Interviewer: The target is a DUF3224 domain-containing protein from Bradyrhizobium.

Target sequence: MPSPNRTQRVSYKAGAENAKYTQQQFLDVGDVAGHQVRSYEIHRTFPTNPPVVNGLKIKETWTRGVSDYVDNNGSGSIYTVYAVENGDKFFTRGTVLAHSAGPGKLSSTTVSYITSGTGALANIRGIARTTGHADPKAGVNESQVEIEYSIGK

Starting minibinder: MKTKNEIASEAYLKGQALFEKIKKKLSKKEKEELEKEIQDFLKEFPIPGYSNQAKFLLSDLRFLQ

The predicted pose of the binder on its target:
Amino acid sequence: MPSPNRTQRVSYKAGAENAKYTQQQFLDVGDVAGHQVRSYEIHRTFPTNPPVVNGLKIKETWTRGVSDYVDNNGSGSIYTVYAVENGDKFFTRGTVLAHSAGPGKLSSTTVSYITSGTGALANIRGIARTTGHADPKAGVNESQVEIEYSIGK
Amino acid sequence: MKTKNEIASEAYLKGQALFEKIKKKLSKKEKEELEKEIQDFLKEFPIPGYSNQAKFLLSDLRFLQ
């Protein structure tokens, strides 16, 4: 049994200028005003200062998720694909809480865990903690992410 | 009687407080106190959308040991 892997930490900003809602669909629930379910996809790139995991630069991420909000207050679920420069990937599953931050705007917290990886990241384990600010109908999304991870045997 | 918006606002605010605490370096006593707070949150907000983040926070706290 090799020694326990050292936990590593990476923190980065996913700026709104590099985050694009590529798909969003809203359905009114119809029980109270402003209650919508949403499915969505966000593509993120890192053209400057890309975050680094296990020595590999993150090239892009894809987040796919659902939300259940009344006027941007509520909860959601997401899955994120992290693609690194050599074509390897790791995957997370996360939970979102959101709170209205003014007309159309929200603040959020997301807690995620790493479910699996490929190639050099095959044995990656860890968690991610994210704070975010969004205006989904304006197509605006920014976040601050902290990942704590280790690479198993 | 609480509205859906009031429930959501309370869950966000209490959840955010837990989220901010877990980001700090915690003593053993503080981890034990935070675990109890997370368990109390799970009891107060049993709706899966809100309780799911608290479950992830609990796993995060136990992973950090």

Designer: Every structure and outcome here is a computer prediction, not a measurement.

Interviewer: What does G49Y do to the binder?

Designer: Computed binding drops sharply. Gly49, in helix 3, only grazes the target's Ser75 and Leu97. Tyrosine reaches the target's Asp68 and Gly74, but the binder's Tyr50 loses Gly74 and Ser75, and its Asn5 loses Val70. The added ring seems to displace existing contacts, so the starting design remains the incumbent.

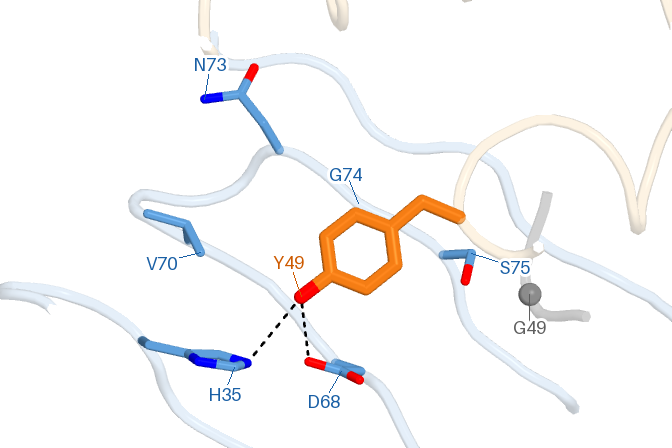
G49Y near the target's Asp68, Gly74 and Ser75, with the old side chain gray, the new one orange and target residues blue. Here and below, any dashes link polar atoms that lie close in one sampled model; the text goes by what most predictions agree on, which may be fewer bonds.

Interviewer: And Q53T, further along that helix?

Designer: The ranking is essentially unchanged, and the incumbent stays. Gln53 hydrogen-bonds to the backbone of the target's Thr95 and Thr109 and lies against Leu97 and Val111. The shorter threonine bonds to Thr95 and keeps Leu97, but gives up Thr109 and Val111. Glutamine's particular bonding network therefore looks dispensable.

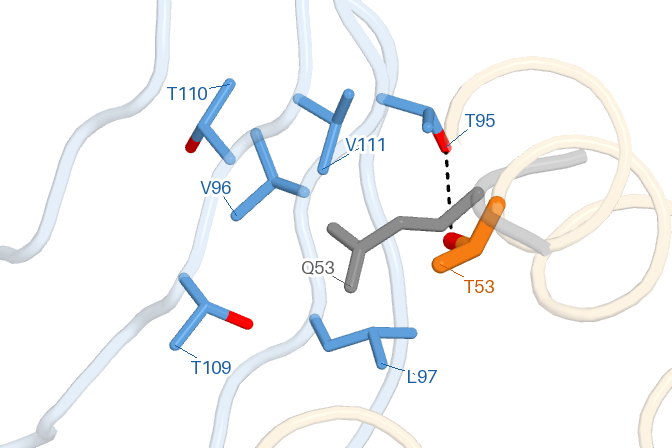
Q53T with the target's Thr95, Leu97, Thr109 and Val111.

Interviewer: How does F19N fare?

Designer: It is expected to be a much weaker binder and is dropped. Phe19, in helix 1, covers the target's Thr109, Val111, Arg129, Thr130 and Thr131. Asparagine hardly reaches that patch. Threonine methyl groups, valine and the stem of arginine offer a largely nonpolar surface, which probably suits a broad ring better than a small amide.

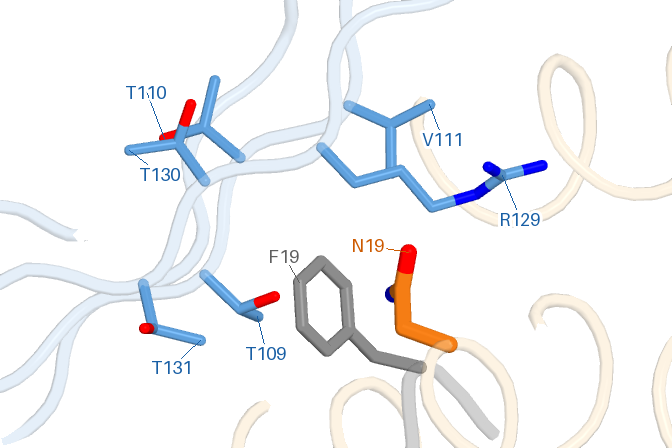
F19N facing the target's Thr109, Val111, Arg129 and Thr131.

Interviewer: What about Y12W/L64K together?

Designer: The modelled interface improves greatly, making this mutant the incumbent. In helix 1, Trp12 keeps tyrosine's contacts with the target's Leu97, Ala98, His99, Ser107 and Ser108, and adds Thr109. Loop residue Leu64 only skims the target's Arg129 and Glu148, while Lys64 puts a positive charge near that arginine, normally a liability. The binder's Phe63 also gains Ile127, Glu148 and Tyr149 on the target. The larger indole is a plausible contributor, but neither mutation can be credited alone.

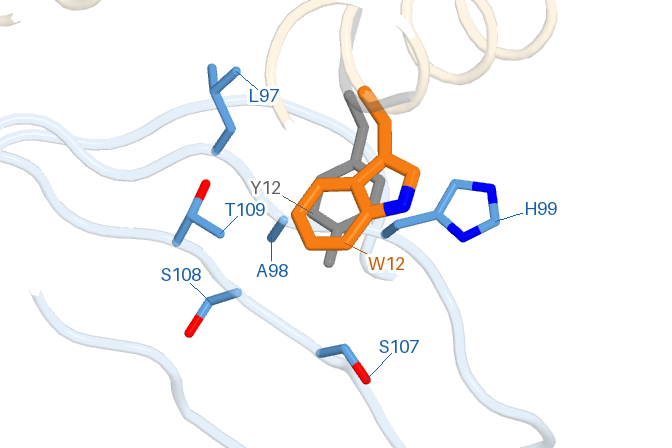
Y12W against the target's Leu97, Ala98, His99, Ser107, Ser108 and Thr109.

Interviewer: Where does F19Q/F63S land?

Designer: It ranks far worse and is discarded. The incumbent's Phe19 covers the patch around the target's Val111, and Phe63, in helix 3, lies over Arg125, Gly126, Ile127, Glu148 and Tyr149. The mutant cannot be placed reliably, so its contacts are unknown. Trading both rings for polar groups presumably sacrifices nonpolar burial, though their shares cannot be separated.

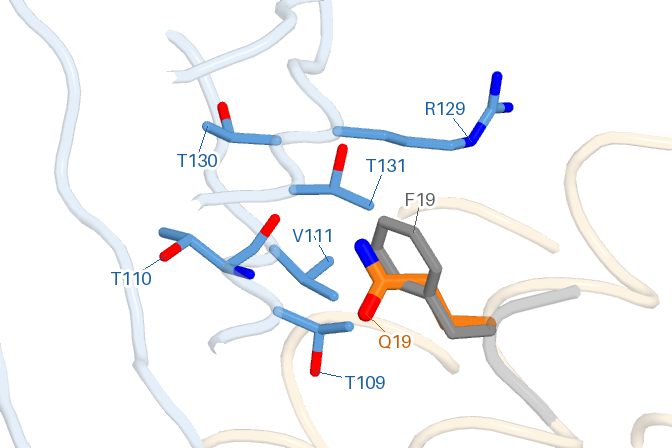
F19Q, laid onto the earlier design's pose, near the target's Thr109, Val111 and Arg129.

Interviewer: What happens with S9H/Q16L, both in helix 1?

Designer: Computed binding holds level, so neither is kept. His9 rests against the target's His99, which serine only brushes. Leu16, like the incumbent's glutamine, makes marginal contact with the target's Thr109. The added histidine contact brings no evident net benefit in this pairing.

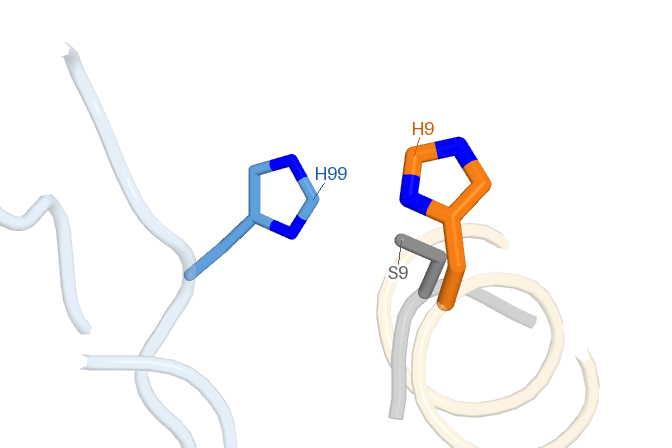
S9H beside the target's His99.

Interviewer: And F56L?

Designer: The calculation has no real preference, and the incumbent stands. Phe56, in helix 3, spans the target's Arg93, Gly94, Thr95, Val111 and Tyr113. Leucine retains Gly94, Val111 and Tyr113, while the binder's Lys64 gains a salt bridge to the target's Glu148. A sizable aliphatic group appears able to stand in for the ring.

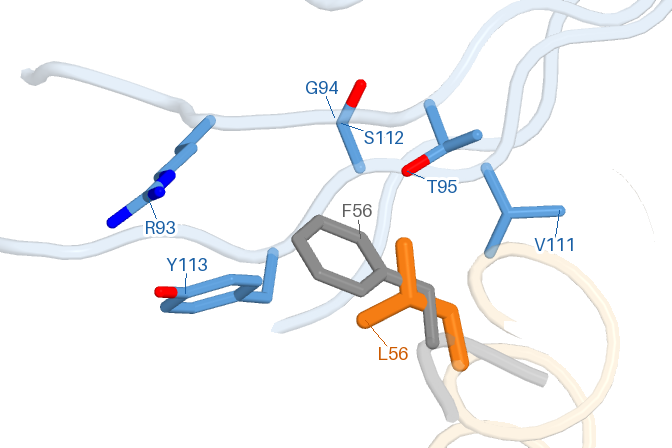
F56L among the target's Arg93, Gly94, Thr95, Val111 and Tyr113.

Interviewer: What comes of Q53H?

Designer: It is favored by the calculation and becomes the incumbent, carrying Trp12 and Lys64 along. Histidine gives up glutamine's bonds to the target backbone, but still hydrogen-bonds to Thr95 and sits against it, Leu97 and Val111. Elsewhere, the binder's Gln16 gains a hydrogen bond to the target's Thr109, and Tyr50 regains Ser75. A flat ring with polar nitrogens may suit this mixture of hydroxyl and hydrocarbon.

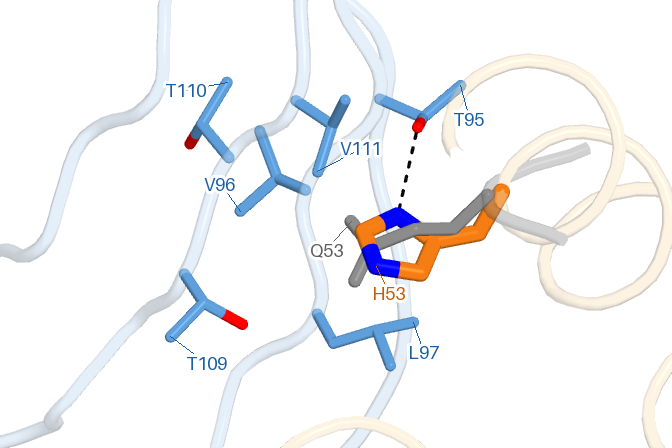
Q53H with the target's Thr95, Leu97, Thr109 and Val111.

Interviewer: Does S9A change anything?

Designer: The ranking scarcely moves, so serine stays. Ser9 only brushes the target's His99, and alanine has no consistent contact at all. This position seems peripheral.

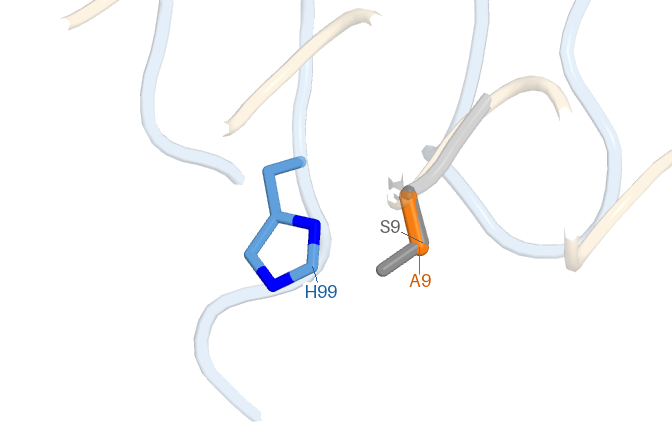
S9A near the target's His99.

Interviewer: How about F19L/N52Y?

Designer: That mutant is disfavored and set aside. Leu19 keeps the target's Val111 and Arg129 but loses phenylalanine's reach to Thr109 and Thr131. In helix 3, Tyr52 leans on the target's Thr95, which asparagine only grazes, and hydrogen-bonds to Arg93. The binder's Lys4 and Asn5 also lose the target's Val70. Reduced coverage at 19 would fit the earlier results, but tyrosine's own effect is unresolved.

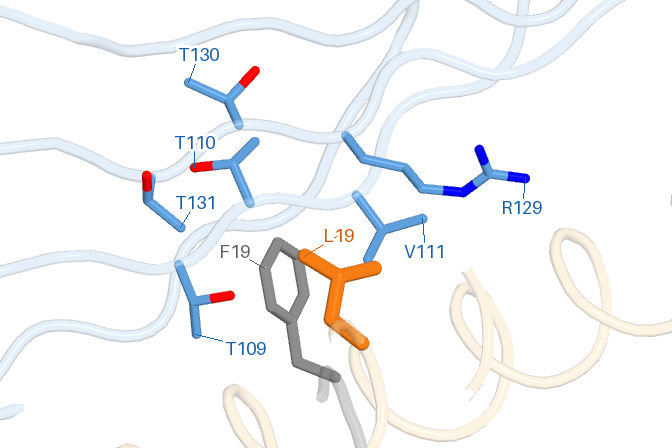
F19L facing the target's Thr109, Val111, Arg129 and Thr131.

Interviewer: What is the prediction for Y50M?

Designer: The modelled interface deteriorates badly, and tyrosine stays. Tyr50, in helix 3, lies across the target's Ser75 and Leu97, whereas methionine makes only glancing contact with Leu97. The bond from the binder's Gln16 to the target's Thr109 also disappears. Hydrophobicity alone seems insufficient here, perhaps because a flexible chain cannot cover the surface as a rigid ring does.

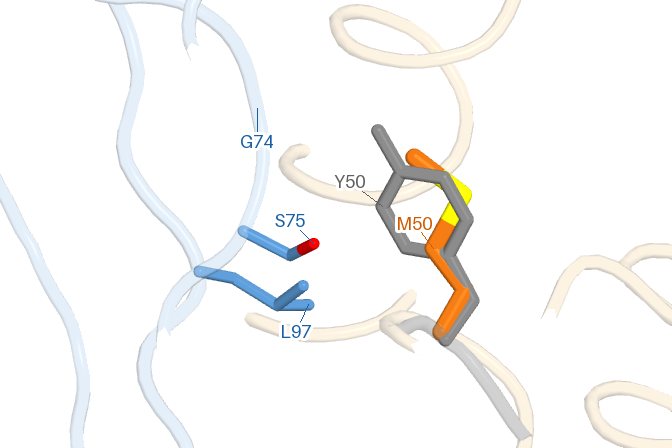
Y50M beside the target's Gly74, Ser75 and Leu97.

Interviewer: And reversing a charge with K64E?

Designer: Computed binding is practically the same, so Lys64 remains. Glutamate removes the like-charge pairing with the target's Arg129, but forms no salt bridge with it and merely skims the target's Thr7. The charge at this loop position appears to matter little.

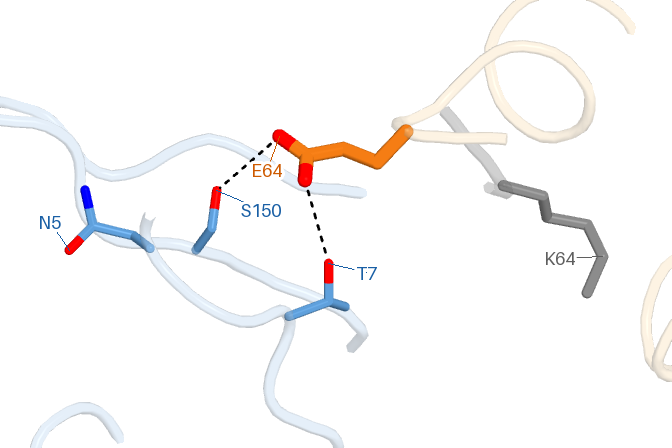
K64E, with the old binder laid onto the new pose, near the target's Asn5, Thr7 and Ser150.

Interviewer: What does F56Y give?

Designer: It ties with the incumbent, which is retained. Tyrosine meets the same target residues as phenylalanine: Arg93, Gly94, Thr95, Val111 and Tyr113. The hydroxyl seems to be accommodated without finding a bonding partner.

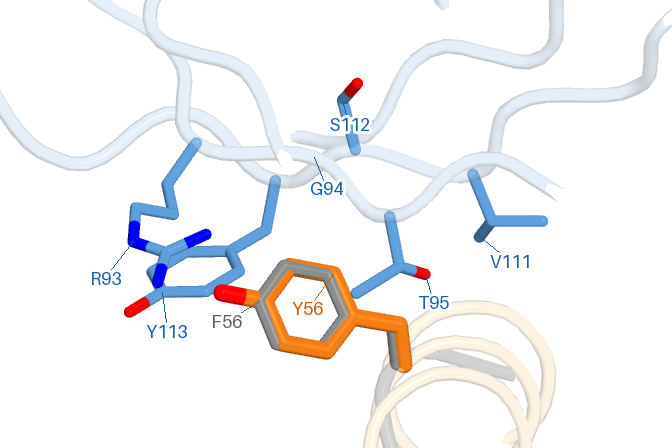
F56Y among the target's Arg93, Gly94, Thr95, Val111 and Tyr113.

Interviewer: And F56G at the same position?

Designer: This is expected to be a weaker binder and is not kept. Only a faint contact with the target's Val111 survives, and the binder's His53 loses its hydrogen bond to Thr95. Since leucine and tyrosine are tolerated, the likely requirement is nonpolar bulk. Glycine may also loosen the helix.

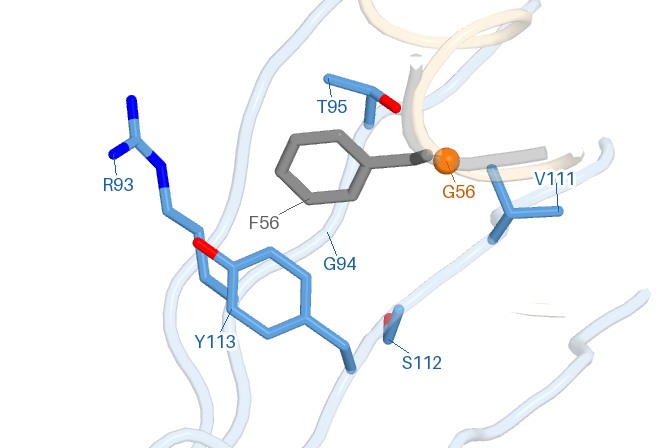
F56G with the target's Arg93, Thr95, Val111 and Tyr113.

Interviewer: How does I22Q, in helix 1, compare?

Designer: It is strongly disfavored, so isoleucine stays. Both side chains make only slight contact with the target's Arg129. The binder's Gln16 loses its bond to Thr109, but the contacts do not explain so large a drop. Ile22 might support the binder's own fold, though that is conjecture.

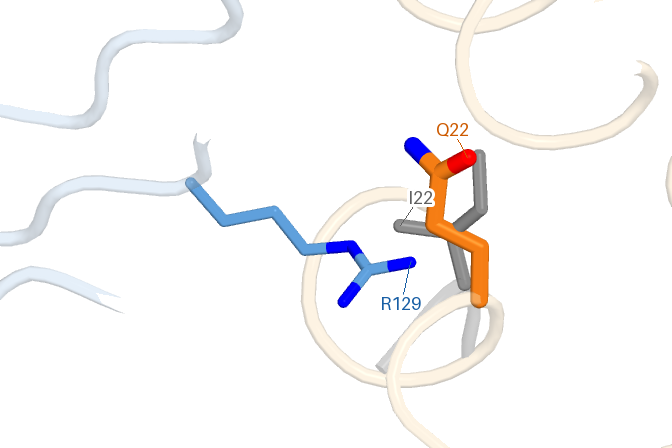
I22Q near the target's Arg129.

Interviewer: What about F19T/H53N?

Designer: Computed binding falls steeply, leaving the incumbent in place. Phe19 and His53 both normally touch the target's Val111, with His53 also bonding to Thr95. With these smaller polar replacements, no dependable binding arrangement emerges. Every mutant lacking Phe19 has ranked worse, which makes that loss a suspect, but Asn53 is untested alone.

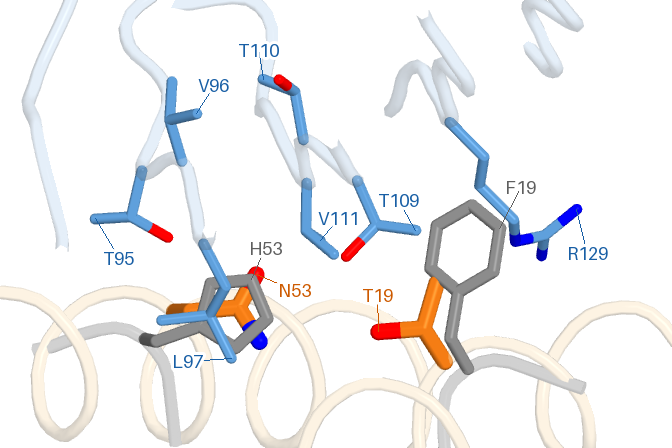
F19T/H53N, laid onto the earlier design's pose, near the target's Thr95, Leu97, Val111 and Arg129.

Interviewer: And W12Y/K64L, restoring the starting residues there?

Designer: It ranks worse and is not adopted. Tyr12 touches the same target residues as the incumbent's tryptophan, Leu97 through His99 plus Ser107 and Ser108. Leu64 removes the charge near the target's Arg129 but hardly engages it, and the binder's Gln16 loses its bond to Thr109. The indifference to K64E hints that the larger ring at 12 matters more, although leucine at 64 could itself be unfavorable.

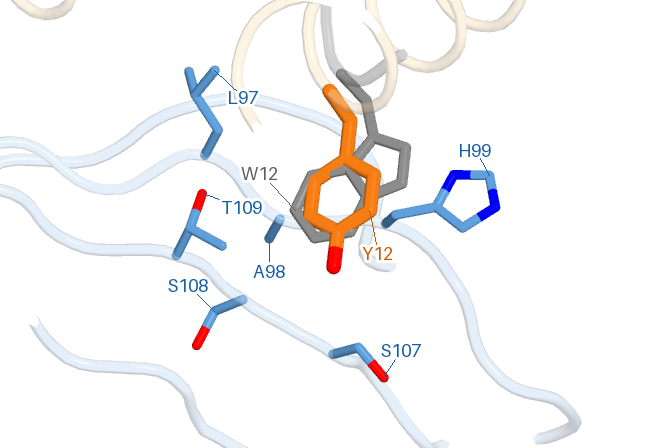
W12Y against the target's Leu97, Ala98, His99, Ser107 and Ser108.

Interviewer: What does Q16L do by itself?

Designer: The calculation rates it on a par with the incumbent, so glutamine stays. Leucine cannot make Gln16's hydrogen bond to the target's Thr109 and only brushes that residue. The bond thus appears expendable, and its loss is unlikely to explain the declines in other mutants.

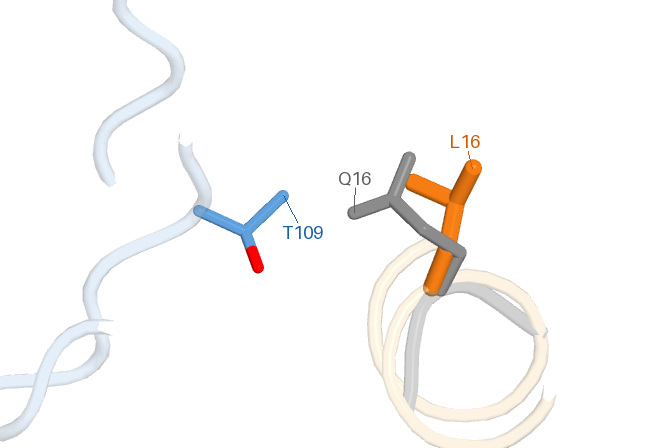
Q16L beside the target's Thr109.

Interviewer: Which design comes out best overall?

Designer: The one carrying Y12W/Q53H/L64K. It ranks far better than the start, and its interface is predicted with confidence.

Final sequence: MKTKNEIASEAWLKGQALFEKIKKKLSKKEKEELEKEIQDFLKEFPIPGYSNHAKFLLSDLRFKQ

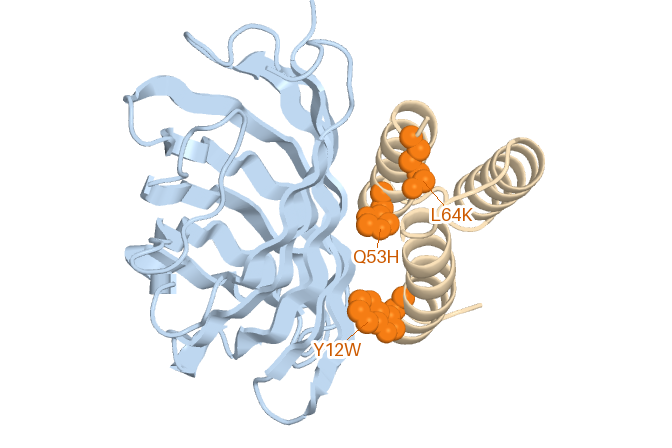
The final complex, with the target pale blue, the binder pale orange and side chains that differ from the start as orange spheres.

Interviewer: So what does this target want from a binder?

Designer: The predictions favor broad side chains from helices 1 and 3 lying across the target's strands. They favor Phe19 over the target's Val111 and Arg129, Tyr50 over Ser75 and Leu97, and His53 where it can bond to Thr95 beside nonpolar neighbors. Trp12 near the target's Leu97 and His99 is favored in combination with Lys64. Binder position 56 needs bulk, with phenylalanine, tyrosine or leucine all serving. Phe63 on the target's Ile127 and Asp60's salt bridge to Arg129 also belong to the modelled interface, though neither is tested alone.

Binder positions 9 and 16 tolerate the changes tried, and 64 accepts either charge. The predictions argue against a small polar residue at 19, methionine at 50, glycine at 56, a bulky ring in place of Gly49, and glutamine in place of Ile22, even though those last two native residues hardly meet the target.